# A nanobody against Nitrosomonas YceD

A leucine in a helix of YceD, the large ribosomal RNA subunit accumulation protein from Nitrosomonas, offered the starting nanobody both a hydrophobic side chain and a backbone hydrogen bond.

Target: MFDQLVIDALDFVRSGKSLQGNVPLLNLERLRDYLTNSAGELAYLVTGLLDERDRPLLKMSVNGIIDLSCQRCLEKIEYTLDVKTALLLARNEDELSRYDEDMFVDAIYASNELDILALIEDEVILSLPVSPRHEDTAGCHPSTGTGIHEAAVKEHPFTVLASLKQSH

Starting nanobody: QLQLVESGGGLVQAGGSLRLSCTASGRAKTMGWFRQGPGKEREFVARIIYSRGMIYYADSVKGRFTISRDNAKNTLYLQMNSLKSEDTAVYYCAAAKSPYAQGWDDYDSWGKGTRVTVSS

Structure prediction before any mutation:
Amino acid sequence: MFDQLVIDALDFVRSGKSLQGNVPLLNLERLRDYLTNSAGELAYLVTGLLDERDRPLLKMSVNGIIDLSCQRCLEKIEYTLDVKTALLLARNEDELSRYDEDMFVDAIYASNELDILALIEDEVILSLPVSPRHEDTAGCHPSTGTGIHEAAVKEHPFTVLASLKQSH
Amino acid sequence: QLQLVESGGGLVQAGGSLRLSCTASGRAKTMGWFRQGPGKEREFVARIIYSRGMIYYADSVKGRFTISRDNAKNTLYLQMNSLKSEDTAVYYCAAAKSPYAQGWDDYDSWGKGTRVTVSS
């Protein structure tokens, strides 16, 4: 398995392809900012297919265990990832805009150089709790004394969102 | 681009409850609440991402506030229970076309706000 996964999105769907593998957490640079350590890996499956209306989409599944940083004490919280997402592939900005108006579907631009690891990272980060904290506070005391909440929310780590702002 | 109109703010004693409403002129993939207290920056309170079926809360309100939506009325709600003096703020409704909206600068549409004052 190569550590760079770049595909032509529409060709991937048309060819009925799947990508399956494991990605070390060390290789997920944006996700690492949320973790207490980078040990381990995530399992992924990405499949190109058509939906019931013959629209191209990517189905993604990401599984694994990560150690999130508690926003109160900064010690680890073991977190089980089980992410399942489907994204329609828009061929142009007009099609993307039409999909964006439908609140029940999500779409991305069907890039001919779609970075699969970056997309996996986007979907994993979206799935995370905003401010993870231990439920039991008995051994969990503030390490810095500062609130924290908006720091994780203020960052714009998403590849998809960066692309949208660029096209304005 | 959407018009958002908040209501339901007011004066309430600590420990009390309020329900905020936000009526929208159309639909969005993400809707949420932000607030700005005296002398503070605007901060995230809660959001719903409809395309993903996900709800998120700021840690400071988790367990006390509940976000919900009435799709038939295009109305977003914020039920605020066990209110504290630090909840005093102007509350803003916001909407975004992207499921990836997080910080306030990711939101496309904003209401004018409704004031909530929590007295001791």

That leucine, L126, joined target F158, V160 and L161 around binder Y100. Nearby, binder K29, S51 and R52 engaged the target's acidic stretch from D100 to D106. Numbering is sequential along each chain, not by an antibody scheme, and all substitutions are in the binder. Structures and outcomes alike came from computed models of the complex, not from measurement.

## The surface around target L126

M54Q replaced a methionine that only grazed target L126 and S127. Relative to the starting design, the first reference, it was predicted to bind worse and was dropped. No reliable pose emerged, and such faint contacts do not explain the loss.

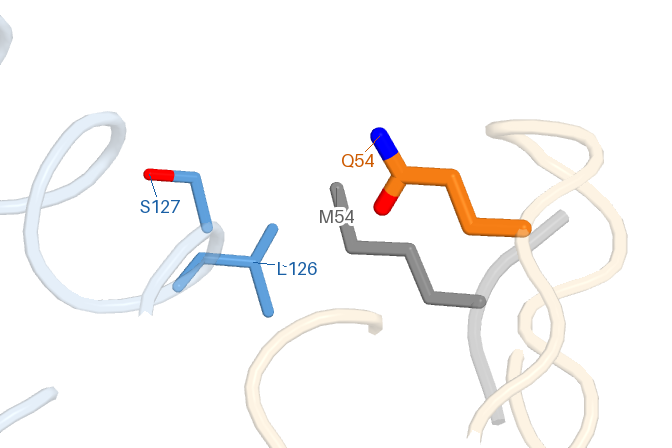
M54Q beside target L126 and S127, with the old side chain gray, the new one orange and target residues blue. Only one of the repeated predictions is pictured each time, with dashes for its possible hydrogen bonds; the text goes by what most predictions agree on, which may be fewer bonds.

Q102R changed a glutamine that lay against target F158. With it, the modelled complex was far tighter, and this variant became the reference. The arginine hydrogen-bonded to the backbone of target I125, L128 and P129 and rested against I125, L126, L128 and V130. Its guanidinium probably suited the free carbonyls at the helix end, while its stem covered hydrophobic surface. The pose also shifted: binder R47 took over from Y56 in bonding to the target L126 backbone, and binder I49 and S51 reached target L126 and V105, respectively.

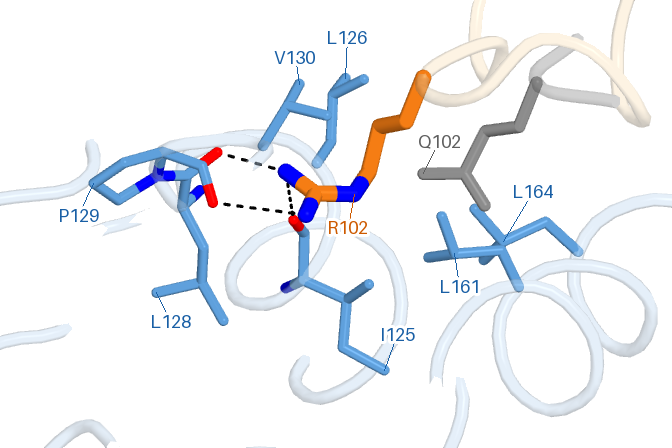
Q102R with target I125, L126, L128, P129 and V130.

M54I and G103T came together. M54 now brushed target K84, and G103 had no steady partner. The predicted binding outlook was positive, and both were carried into the reference. I54 made no lasting contact, T103 skimmed target V130 and E155, and binder K29 gained a hydrogen bond to the target D102 backbone. Threonine may have stiffened its loop, but neither substitution could be credited alone.

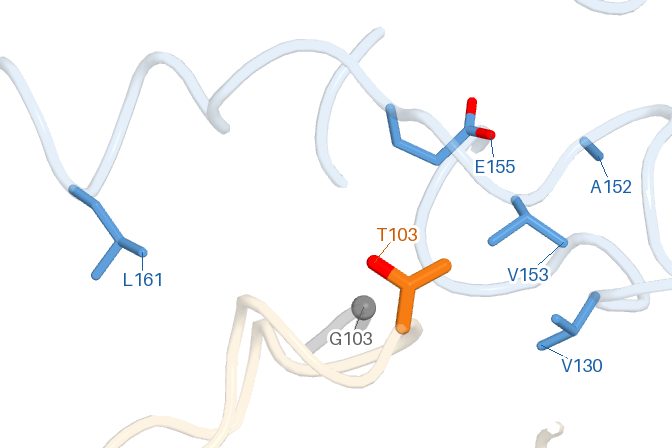
G103T near target V130, V153 and E155.

Y56N and R102K altered a tyrosine resting on target S127 and the arginine at the helix end. As a result, much predicted affinity was lost, and the reference stood. The variant could not be placed reliably. Lysine keeps the charge but perhaps could not bridge the same carbonyls, though losing the tyrosine may also have mattered.

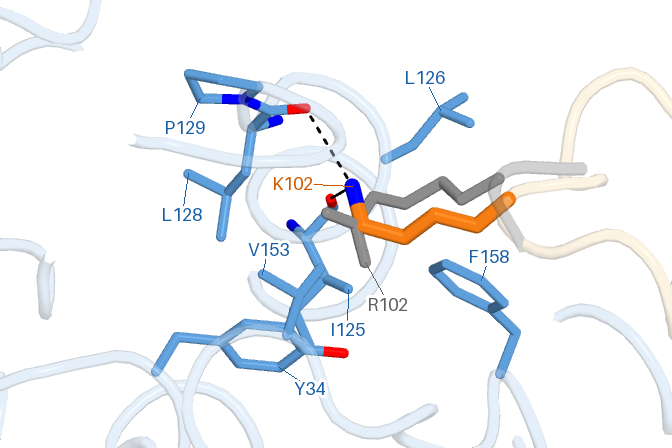
R102K with target I125, L126, L128 and P129.

The R47F variant replaced the arginine bonded to the backbone of target L126. It was computed to be a much weaker binder than the reference. Its pose was uncertain, plausibly because a phenyl ring cannot donate that hydrogen bond.

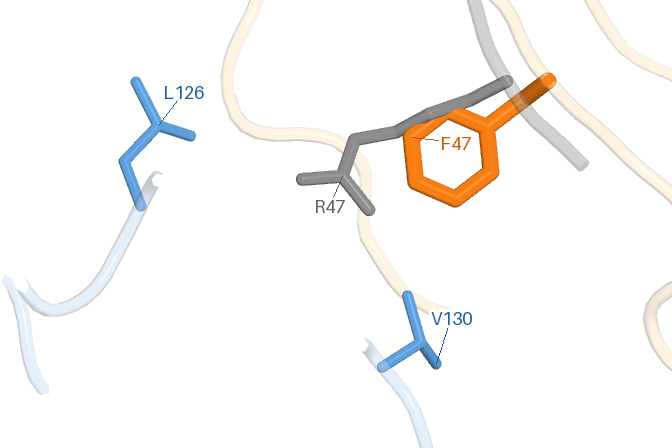
R47F beside target L126 and V130.

## The patch between target E123 and F158

Y50W and Y100V changed two tyrosines. Y50 leaned on target M103, while Y100 hydrogen-bonded to target E123 and lay against D122, E123, L126, F158 and V160. The pair amounted to a large predicted downgrade, with no dependable pose. Valine probably lacked the reach for this patch, although the bulkier tryptophan could have contributed.

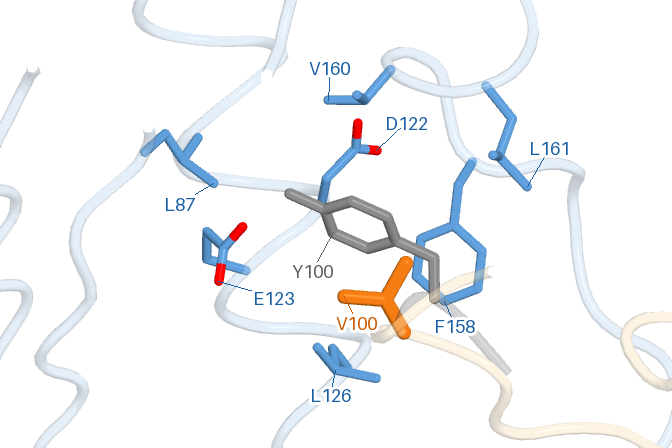
Y100V laid onto the reference pose, with target E123, L126 and F158.

Y100I alone replaced the tyrosine spanning that patch. Relative to the reference, it was expected to bind far worse. The model found no convincing placement, suggesting that hydrophobicity could not stand in for the ring and its hydroxyl.

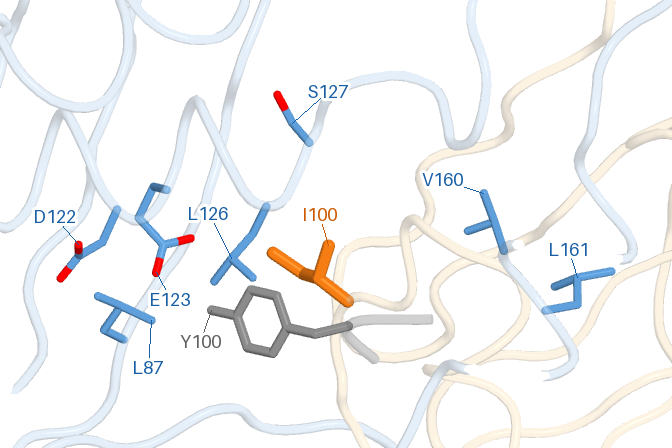
Y100I among target D122, E123, L126 and V160.

R102A cut back the side chain that ran from target F158 to the helix-end carbonyls. When it was introduced, the modelled complex was far weaker. No pose was well defined, consistent with a methyl group supplying neither the hydrogen bonds nor the broad packing.

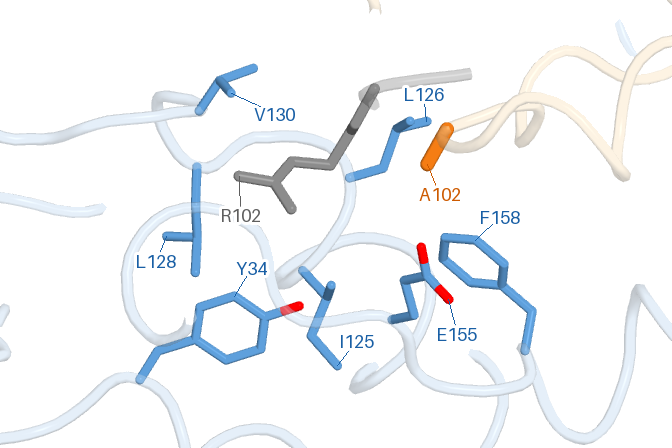
R102A with target I125, L128, V130 and F158.

A101M enlarged an alanine in slight contact with target L126. Its predicted outlook was strongly negative. The new contacts could not be established, but methionine may have crowded the loop between binder Y100 and R102.

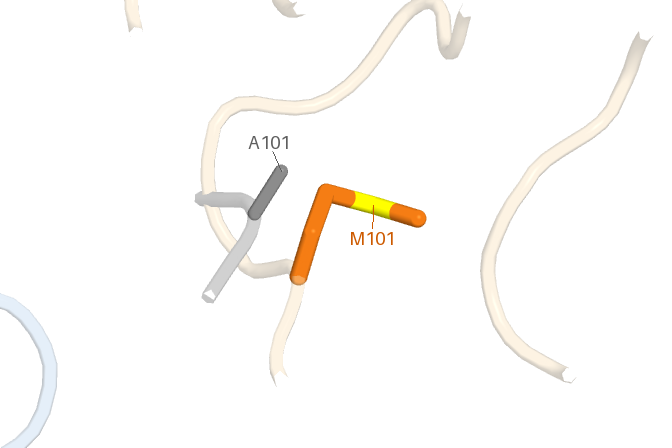
A101M, with no target residue close enough to be drawn.

S51N was paired with Y100I, at the tyrosine bonded to target E123. S51 had shared a backbone hydrogen bond with target M103, bonded to target D106 and touched F104 and V105. Predicted affinity fell sharply, and the pose was unresolved. Y100I had done likewise alone, so the asparagine's effect remained unknown.

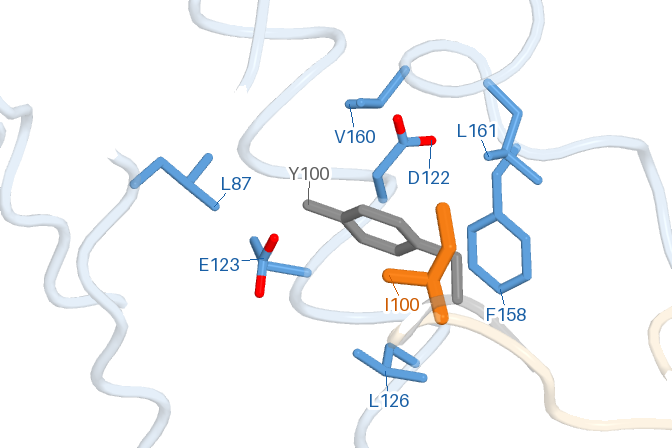
Y100I overlaid on the reference pose, near target E123, F158 and V160.

The Y100F and R102Y variant changed the residues bonded to target E123 and the helix-end backbone, respectively. It was predicted to be much the weaker binder and had no trustworthy pose. Loss of the hydroxyl, the guanidinium or both could account for this.

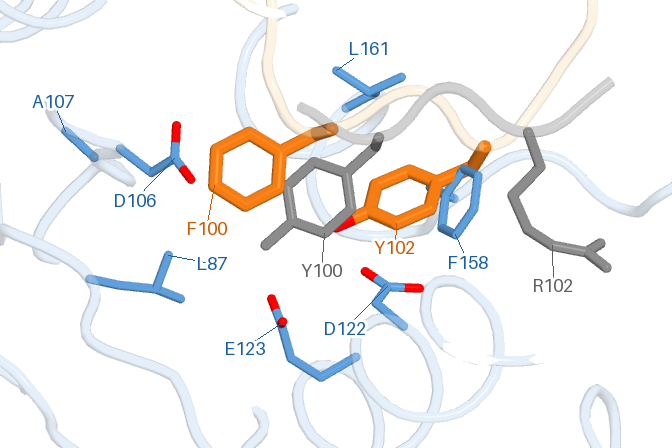
R102Y and Y100F laid onto the reference pose, with target D122, E123 and F158.

P99M and Y100N replaced a proline against target D106 and the tyrosine against target L126 and F158. Together they were a steep downgrade in computed binding, leaving the placement unclear. Removing proline may have loosened the loop, while asparagine offered little hydrophobic surface.

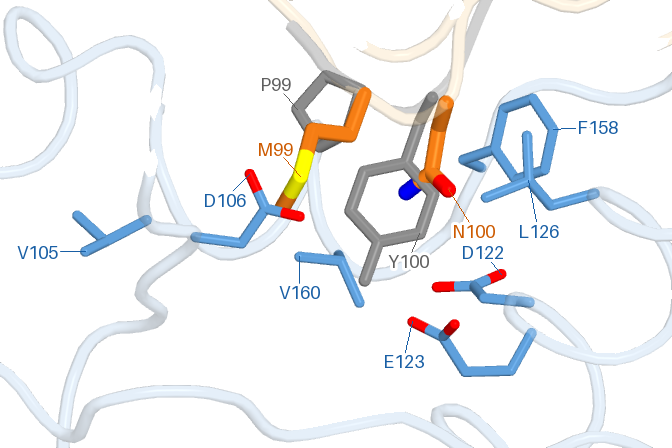
Y100N and P99M on the reference pose, with target D106, E123 and L126.

## The rim near target S127 and V130

T103W replaced a threonine that lightly touched target V130 and E155. Relative to the reference, predicted binding was far worse. With no reliable pose to inspect, crowding by the large indole was only a possible explanation.

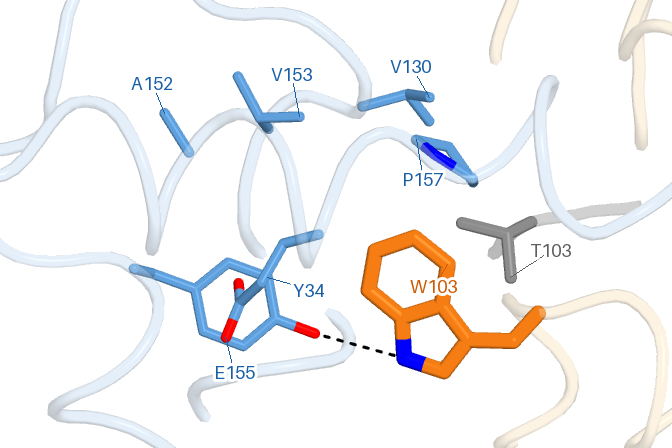
T103W near target Y34, V130 and E155.

Y56A removed the ring resting on target S127. The modelled complex became far weaker. A56 merely brushed target V130, and although binder R52 reached target L126, binder K29 and R47 lost their bonds to the backbone of target D102 and L126, and binder S51 left target V105. The ring probably braced the wider interface.

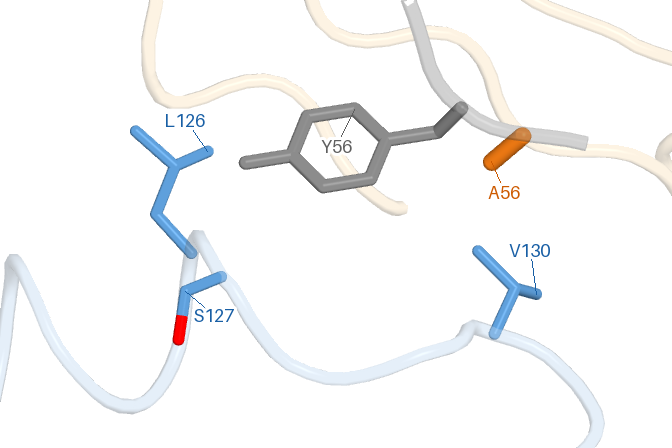
Y56A with target L126, S127 and V130.

R102S shortened the arginine bonded to target I125, L128 and P129. The computed outlook was strongly negative, and no clear pose formed. Serine can donate a hydrogen bond but was presumably too short to reach those carbonyls.

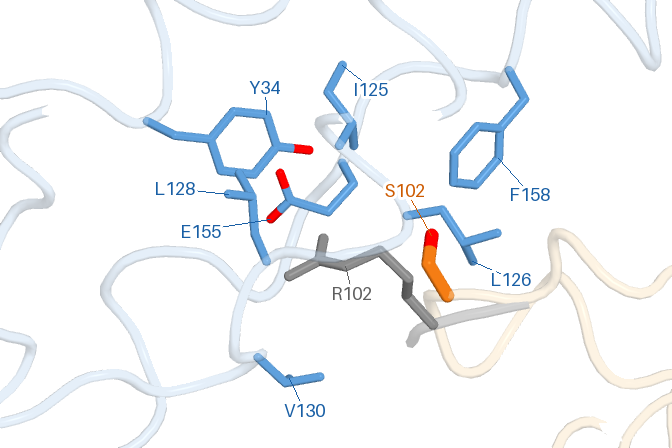
R102S laid onto the reference pose, with target I125, L128 and V130.

## The target M103 loop and F158 flank

A28F and D106W enlarged binder residues that grazed target M103 and F158, respectively. As a result, a great deal of predicted affinity was lost. F28 settled against target M103, and W106 bonded to the target E155 backbone and touched F158 and K165. Despite further new packing, binder K29 lost its salt bridge to target D106, and binder Y100 lost its hold on target E123. Those polar links may have been worth more than the added surface.

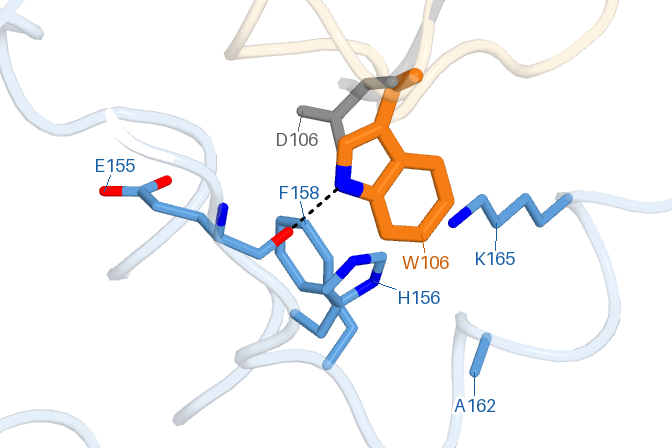
D106W beside target E155, F158 and K165.

The S51G and K97P variant changed the serine bonded to target M103 and D106, and a lysine with no steady target contact. It was expected to be by far the weaker binder. It docked differently, with the G51 backbone bonding to target D100 and A107. Either glycine's flexibility or proline's constraint could have reshaped the binding loops.

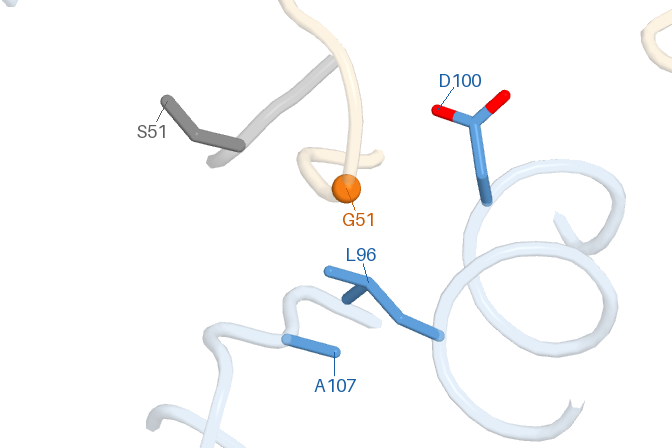
S51G with the old binder laid onto the new pose, near target L96, D100 and A107.

S51W and Y100F altered the serine against the target M103 loop and the tyrosine bonded to target E123. They were a large predicted downgrade, without a credible pose. Tryptophan may not have fitted, and phenylalanine lacked the hydroxyl, but their effects could not be separated.

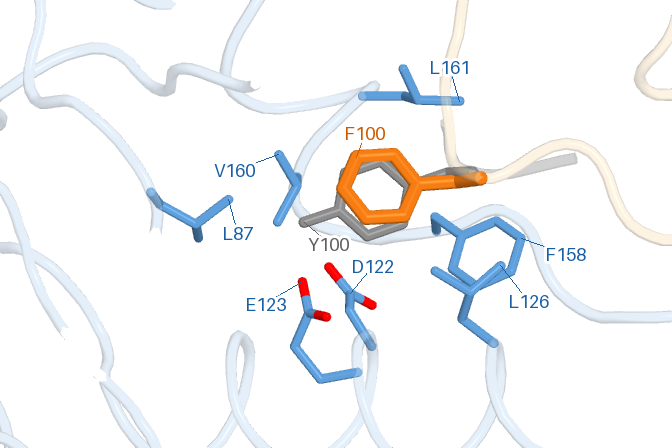
Y100F on the reference pose, with target E123, L126 and F158.

## The whole interface

The best design carried M54I, Q102R and G103T. It was predicted to bind far better than the start, with a confidently modelled interface.

Final nanobody: QLQLVESGGGLVQAGGSLRLSCTASGRAKTMGWFRQGPGKEREFVARIIYSRGIIYYADSVKGRFTISRDNAKNTLYLQMNSLKSEDTAVYYCAAAKSPYARTWDDYDSWGKGTRVTVSS

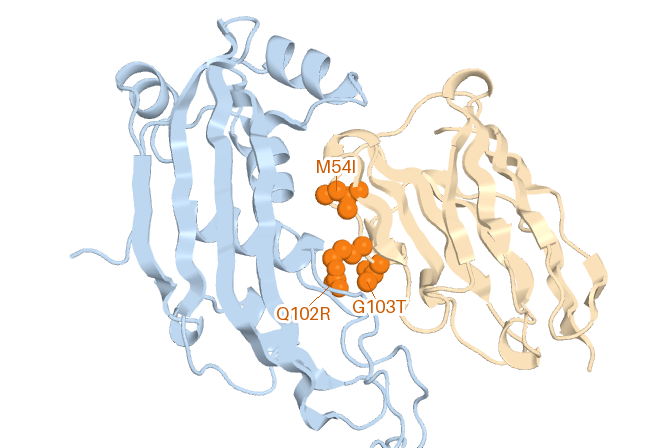
The final complex, with the target pale blue, the binder pale orange and side chains that differ from the start as orange spheres.

The predictions favor arginine at binder position 102, long enough to cover hydrophobic surface and bond to the backbone of target I125, L128 and P129. Alanine and serine could not replace it. They also favor tyrosine at 100, joining target E123 to the L126 and F158 patch, although its hydroxyl was never removed in isolation. A hydrogen-bond donor at binder 47 and a ring at 56 appear to support that arrangement.

Toward the target's acidic stretch, the models favor keeping the basic binder residues K29 and R52 and the small, polar S51, though the first two were never varied and S51 never alone. They argue against bulk at binder 101 and 103, and against extra packing that comes at the cost of the polar links to target D106 and E123.